The starting design was a minibinder of 86 residues, and it sat with its β-sheet laid across helices and loops of its target, a PIN domain-containing protein from a Candidatus Woesearchaeota archaeon.

Target sequence: MNYFFDTYALIELIEGNEQYKKYFSETVITLRDNLAEMYYFLLKTYGEKKALFYCEKFSRIVVDFPLSAISKAMLFRYANKKKKLSYIDSFGYTYALEHDLAFVTGDRAFKGMKNVEIVR

Starting binder sequence: MKLDKYGYFVKIVPMEEDGKKEYLLFLKDPDGNDFFVIAKIDGNKVSVTIDGEDESYEVELEAKDFEEAMEKIEEAVEEVLEEIKQ

Every structure here was computed, and the effect of each swap was inferred from the predicted interface, with nothing measured.

The binder's first strand made backbone hydrogen bonds with the target's loop from Ser25 to Thr27. Its Phe9, Phe26 and Phe36 covered a greasy target patch that included Leu13, Ile14, Tyr54 and Phe58. Around them, binder carboxylates paired with the target's Lys49, Lys50, Lys57 and Arg60. Each trial altered the incumbent, the best binder up to that point.

The first trial was Gly52→Thr, in a binder loop where the glycine only grazed the target's Phe53. The variant was predicted to be a better binder than the starting design, and it became the incumbent. Threonine also just brushed Phe53, so the contacts did not explain the gain. Perhaps replacing a flexible glycine steadied the loop.

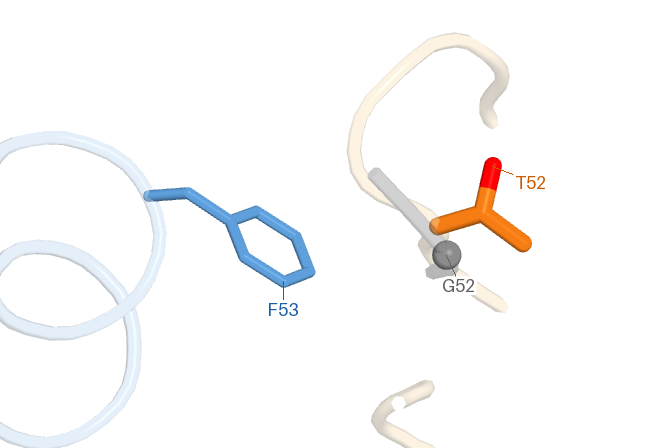
Gly52→Thr beside the target's Phe53, with the old residue in gray, the new one in orange and the target's residues in blue. In every panel, a dashed line is a polar contact in that particular model; a bond that most other predictions lack is treated as absent in the text.

The second trial combined Phe9→Tyr and Pro14→Leu in the first strand. Phe9 had rested against the target's Leu13, while Pro14 had no steady partner. Set against the incumbent, this was modelled as a roughly equivalent binder and was not kept. The pose shifted, bringing Tyr9 to the target's Phe24 and Leu14 to its Arg60, while the binder's Phe26 left the target's Leu13. Gains and losses seemed to cancel.

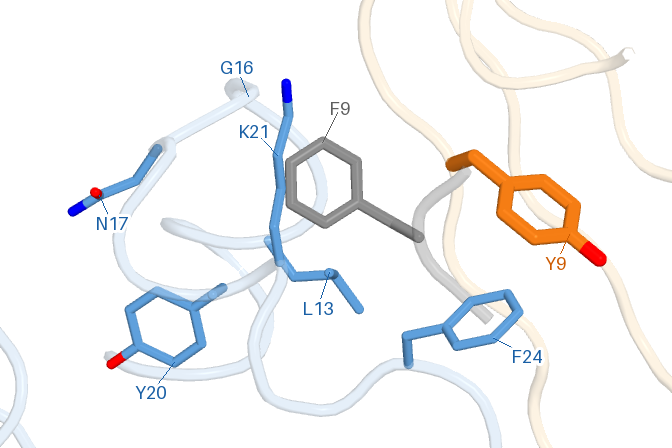
Phe9→Tyr, with target residues including Leu13, Lys21 and Phe24.

Next came Asp34→Glu, in the third strand, where the aspartate lay against the target's Tyr54 and hydrogen-bonded to it. With this swap in the sequence, predicted affinity was lower, and aspartate stayed. Glutamate made the same contacts, so they offered no explanation. The longer side chain may have paid more in lost freedom to form the same bond.

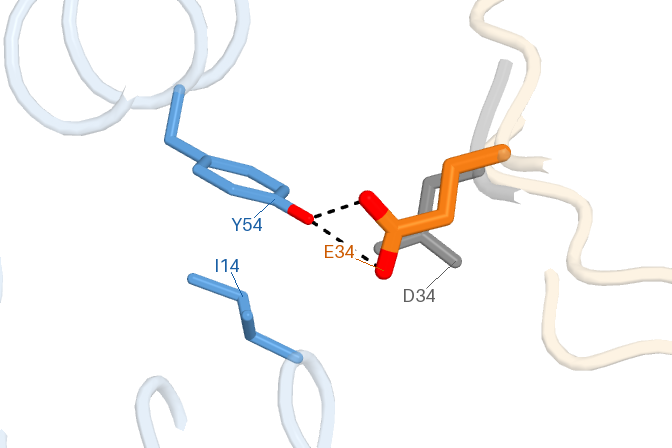
Asp34→Glu near the target's Ile14 and Tyr54.

The fourth trial was Glu53→Val. This loop glutamate touched the target's Lys49 and Phe53 and formed a salt bridge with its Lys50. Carrying valine, the binder was essentially unchanged in predicted binding, and the incumbent stood. Valine kept both touches and gave up the bridge, which suggested that this charge pair was worth little, as is common where water competes.

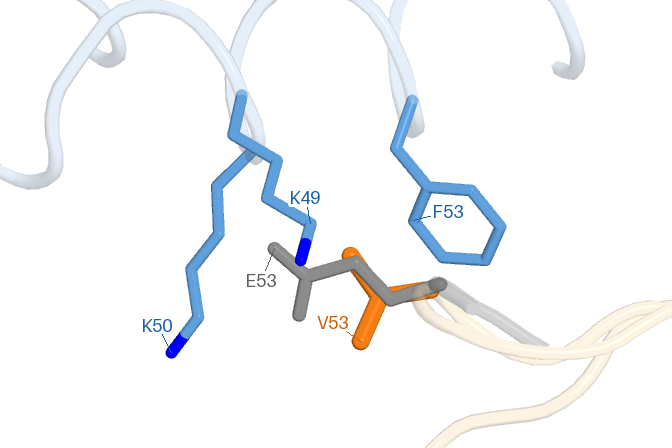
Glu53→Val among the target's Lys49, Lys50 and Phe53.

Then came Lys28→Met, in the second strand, where the lysine hydrogen-bonded to the backbone of the target's Ile14. The variant was predicted to be a far worse binder than the incumbent and was dropped. It could not be placed reliably on the target, so there were no new contacts to read. Ile14 lies near the end of a helix, where free backbone carbonyls welcome a positive donor. Methionine has similar reach but neither charge nor donor, so an anchor was probably lost.

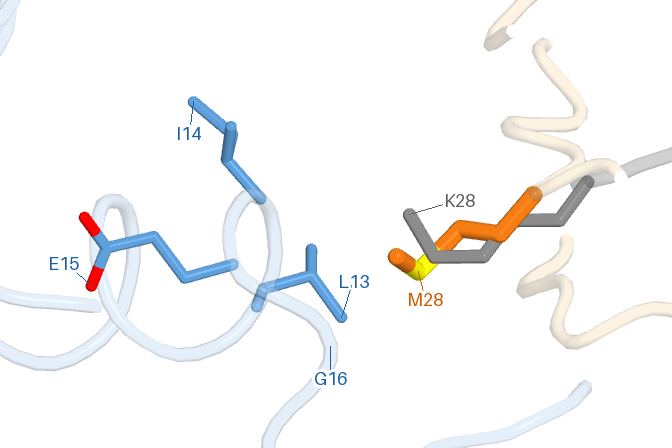
Lys28→Met by the target's Leu13, Ile14, Glu15 and Gly16.

The sixth trial brought together Gly7→Pro, Tyr8→Phe and Glu53→Val. Gly7 had no steady contact, Tyr8 leaned on the target's Phe24, and Glu53 still bridged to the target's Lys50. The combination was modelled as a stronger binder, and all three swaps entered the incumbent. Pro7 made a backbone hydrogen bond to the target's Lys21, Phe8 settled against the target's Leu13, Gly16 and Lys21, and Val53 sat as in its earlier trial. Since valine alone had been neutral, the gain likely came from the reseated start of the first strand, though this trial could not apportion it.

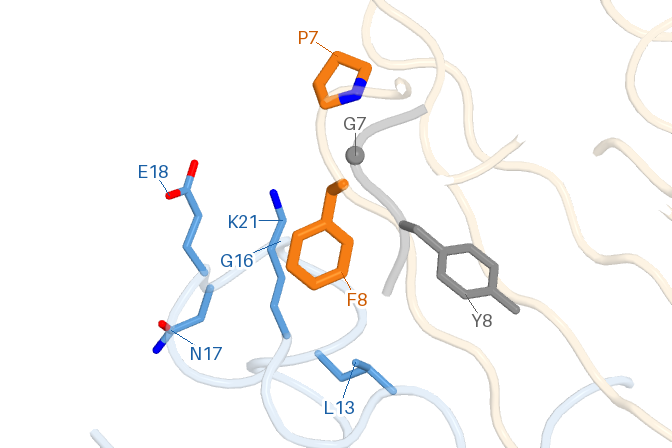
Tyr8→Phe and Gly7→Pro near the target's Leu13, Gly16 and Lys21, with the old binder laid onto the new pose.

The seventh paired Ile12→Leu with Glu82→Lys. Ile12, in the first strand, touched the target's Val28, and Glu82, in the binder's helix, had no lasting contact. Expected affinity stayed about the same, and neither swap was retained. Leu12 reached the target's Phe58 as well as Val28, while Lys82 found no partner. The extra hydrophobic contact brought no evident reward.

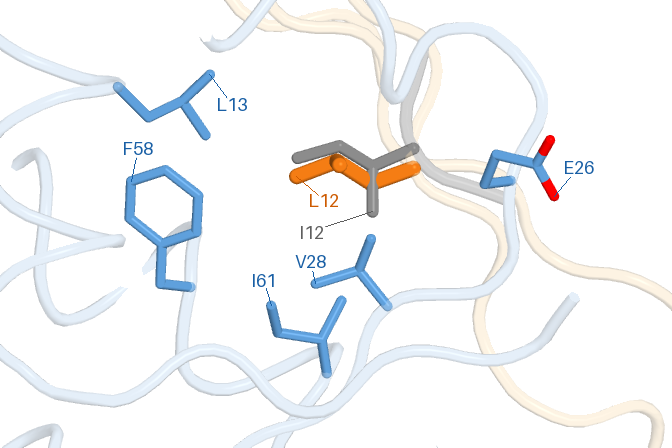
Ile12→Leu amid the target's Leu13, Glu26, Val28, Phe58 and Ile61.

The eighth trial was Phe26→Tyr, in the second strand, where the ring now lay against the target's Leu13 and Ile14. With tyrosine, the binder was impaired in predicted binding, so phenylalanine remained. The new ring kept Leu13 but exchanged Ile14 for the target's Phe58. A hydroxyl is costly to strip of water, and it probably fitted poorly in this oily patch.

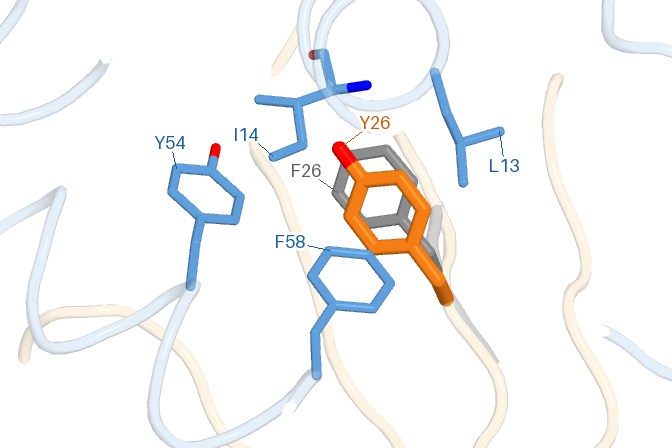
Phe26→Tyr against the target's Leu13, Ile14, Tyr54 and Phe58.

Ile12→Leu was then tried alone, again replacing a contact with the target's Val28. The variant was computed to be about as good a binder as the incumbent, which stayed. Leucine once more added the target's Phe58, and the binder's Lys11 gained a hydrogen bond to the target's Ser25. The result suggested that Glu82→Lys had not been masking a benefit.

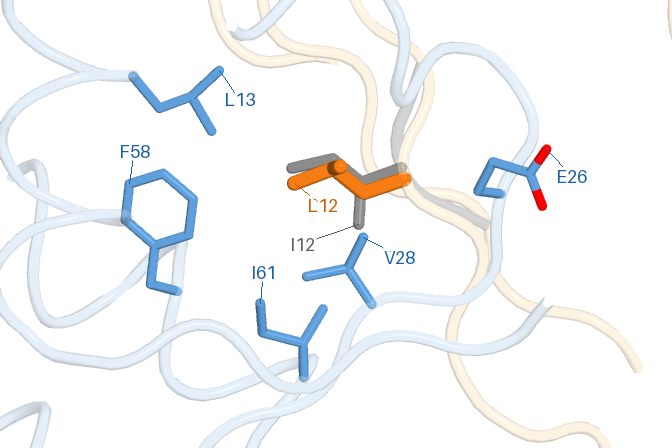
Ile12→Leu, with the target's Val28, Phe58 and Ile61 nearby.

The tenth trial, Phe8→Tyr, put a hydroxyl back on the ring that nestled against the target's Leu13, Gly16 and Lys21. This was modelled as a weaker binder and was set aside. Tyrosine left that niche and only skimmed the target's Phe24 and Ser25. The reversal isolated position 8: in this background phenylalanine mattered, probably because the niche could not accommodate the hydroxyl.

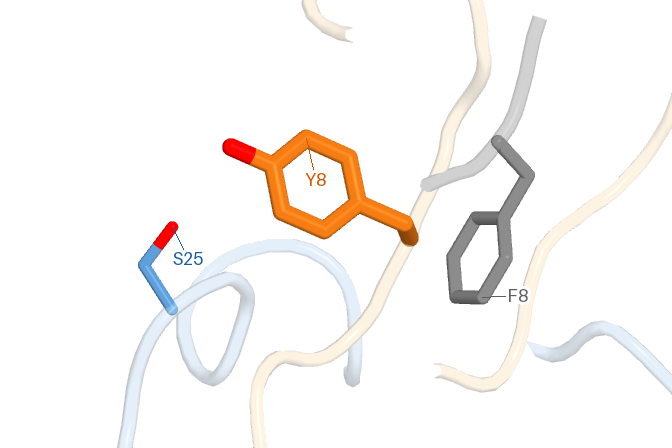
Phe8→Tyr near the target's Ser25, with the old binder laid onto the new pose.

Next was Val53→Trp, where the loop valine met the target's Lys49 and Phe53. Once tryptophan was in, predicted affinity was much lower, and valine was retained. The indole touched both residues and the target's Lys50 too, but the binder's neighboring Asp54 lost its salt bridge to Lys49. As glutamate and valine had both been tolerated, the likely trouble was bulk that disturbed the loop.

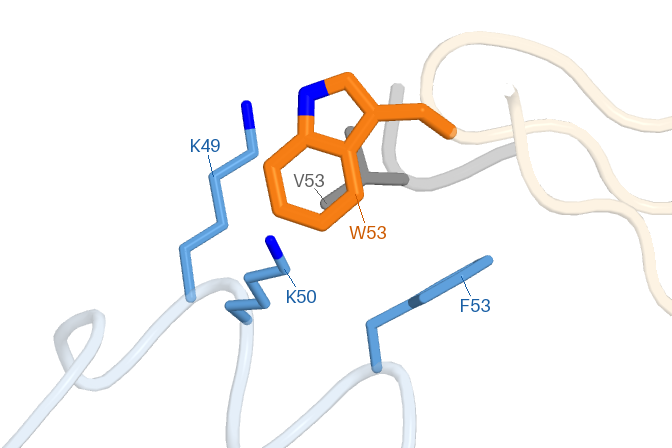
Val53→Trp beside the target's Lys49, Lys50 and Phe53.

The twelfth trial was Phe36→Met, in the third strand, where the ring sat among the target's Phe53, Tyr54, Lys57 and Phe58. The binder was severely impaired in predicted binding, and the swap was discarded. Methionine reached all the same residues, so the list of partners hid the difference. A flat, rigid ring presumably filled this aromatic cradle better than a thin, flexible chain.

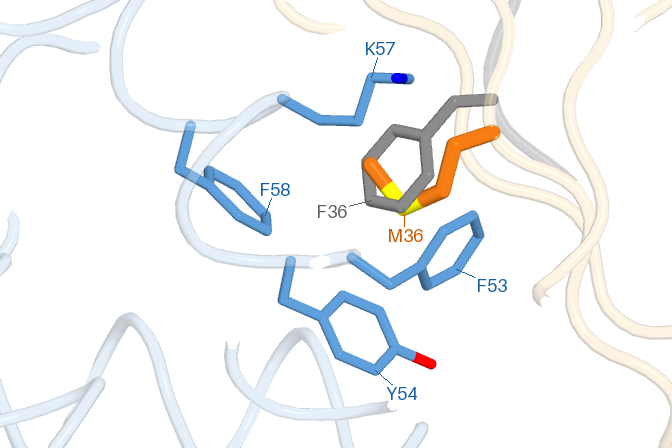
Phe36→Met among the target's Phe53, Tyr54, Lys57 and Phe58.

The thirteenth trial applied Phe9→Tyr and Pro14→Leu to the current incumbent. Here Phe9 already lay on the target's Phe24, and Pro14 lightly touched its Thr27. The variant was predicted to be a better binder, and both swaps were carried forward. Tyr9 stayed with Phe24, and Leu14 leaned on the target's Arg60, although the binder's Glu22 lost its salt bridge to that arginine. The binder's Lys11 hydrogen-bonded to the target's Ser25, and its Val13 met the target's Glu26. Neither swap could be credited alone, but this once neutral pair may have suited a strand that the sixth trial had already reseated.

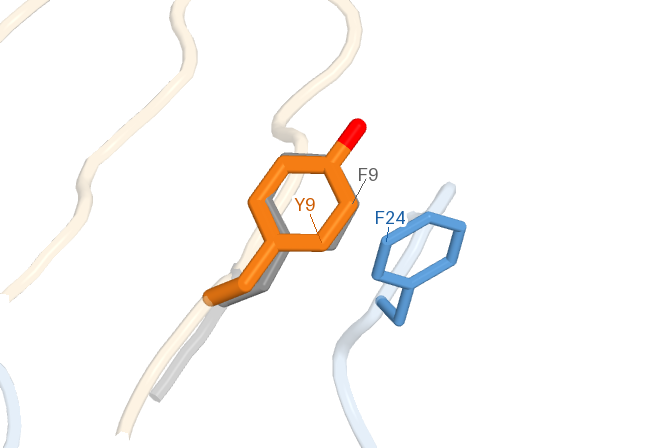
Phe9→Tyr next to the target's Phe24.

Phe26→Tyr followed in this new setting, where the ring touched the target's Ile14 and Tyr54. Against the incumbent, it was modelled as a far weaker binder and was not adopted. Tyrosine kept both contacts and even hydrogen-bonded to the backbone of Ile14, while the binder's Leu24 lost touch with the target's Lys57. Tyrosine had now fared worse in both backgrounds, suggesting that even a bonded hydroxyl did not repay the cost of fitting it in.

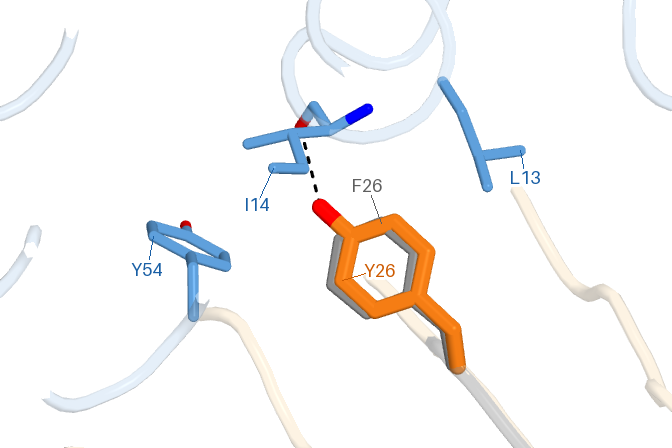
Phe26→Tyr near the target's Leu13, Ile14 and Tyr54.

The fifteenth trial was Ile12→Leu, with the isoleucine still against the target's Val28. Expected affinity was higher, and leucine joined the incumbent. Its only steady partner was that same Val28, so contacts did not account for the gain. Leucine's different branching may have fitted better once positions 9 and 14 had changed.

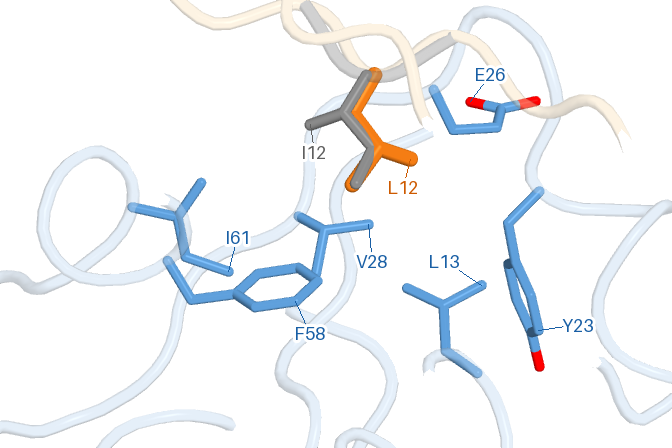
Ile12→Leu, with target residues including Tyr23, Val28 and Phe58.

Then came Asp18→Pro, at a binder loop position with no steady hold on the target. Predicted binding was about unchanged, and aspartate stayed. Proline made no contact either, and any stiffening of the loop apparently mattered little to the interface.

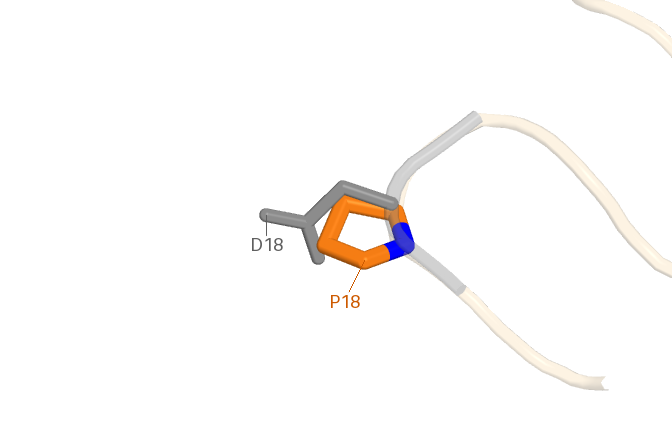
Asp18→Pro, with no target residue close enough to be drawn.

The seventeenth trial joined Gly19→Asn, in a loop, with Thr49→Glu, in the fourth strand. Neither old residue had a steady target contact. The variant was computed to be about as good a binder as the incumbent and was not kept. Asn19 found no partner, while Glu49 formed a salt bridge with the target's Lys57. That lysine already paired with the binder's Asp51, so another carboxylate may have been redundant.

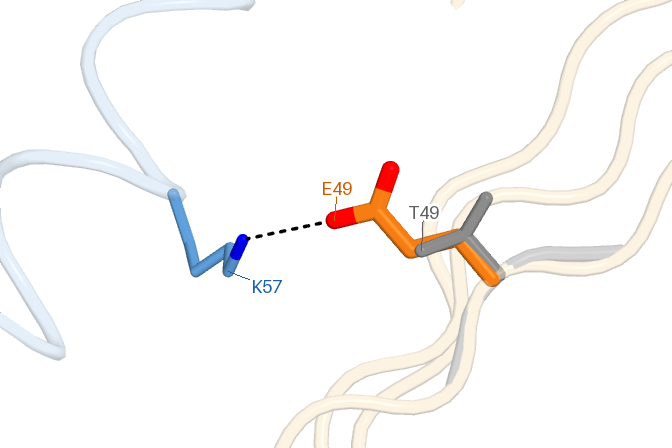
Thr49→Glu beside the target's Lys57.

The eighteenth trial was Met1→Ser, at the binder's N-terminus, where methionine rested on the target's Phe24. It was modelled as a roughly equivalent binder, and the incumbent stood. Serine let the contact go, implying that this terminal touch contributed little.

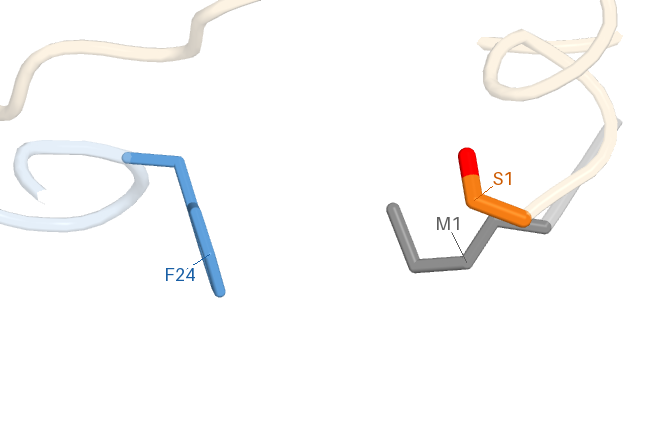
Met1→Ser near the target's Phe24.

The best design overall was therefore the one from the fifteenth trial, carrying Gly7→Pro, Tyr8→Phe, Phe9→Tyr, Ile12→Leu, Pro14→Leu, Gly52→Thr and Glu53→Val. It was predicted to bind far better than the start, with a confidently modelled interface.

Final binder sequence: MKLDKYPFYVKLVLMEEDGKKEYLLFLKDPDGNDFFVIAKIDGNKVSVTIDTVDESYEVELEAKDFEEAMEKIEEAVEEVLEEIKQ

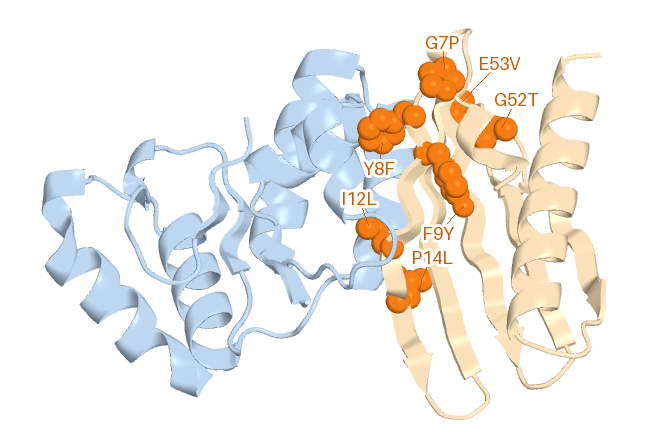
The whole final complex, with the target in pale blue, the binder in pale orange and the side chains that differ from the start as orange spheres.

So what did this target want from a binder? The predictions favored phenylalanines at three binder positions: 36 among the target's Phe53, Tyr54 and Phe58, 26 against its Ile14 and Tyr54, and 8 by its Leu13, Gly16 and Lys21. They favored lysine at 28, donating to the target's Ile14 backbone, and the short aspartate at 34, bonded to its Tyr54. The first strand did best paired with the target's Ser25 and Glu26, carrying Pro7, Tyr9, Leu12 and Leu14, although the last three helped only after other changes. In the loop facing the target's Phe53, threonine was preferred to glycine at 52, and a modestly sized side chain suited 53.

The predictions argued against hydroxyls on the rings at 8 and 26, methionine at 28 or 36, glutamate at 34 and a bulky tryptophan at 53. Salt bridges from binder positions 49 and 53 appeared to offer little, and extra contacts were no substitute for side chains of the right shape.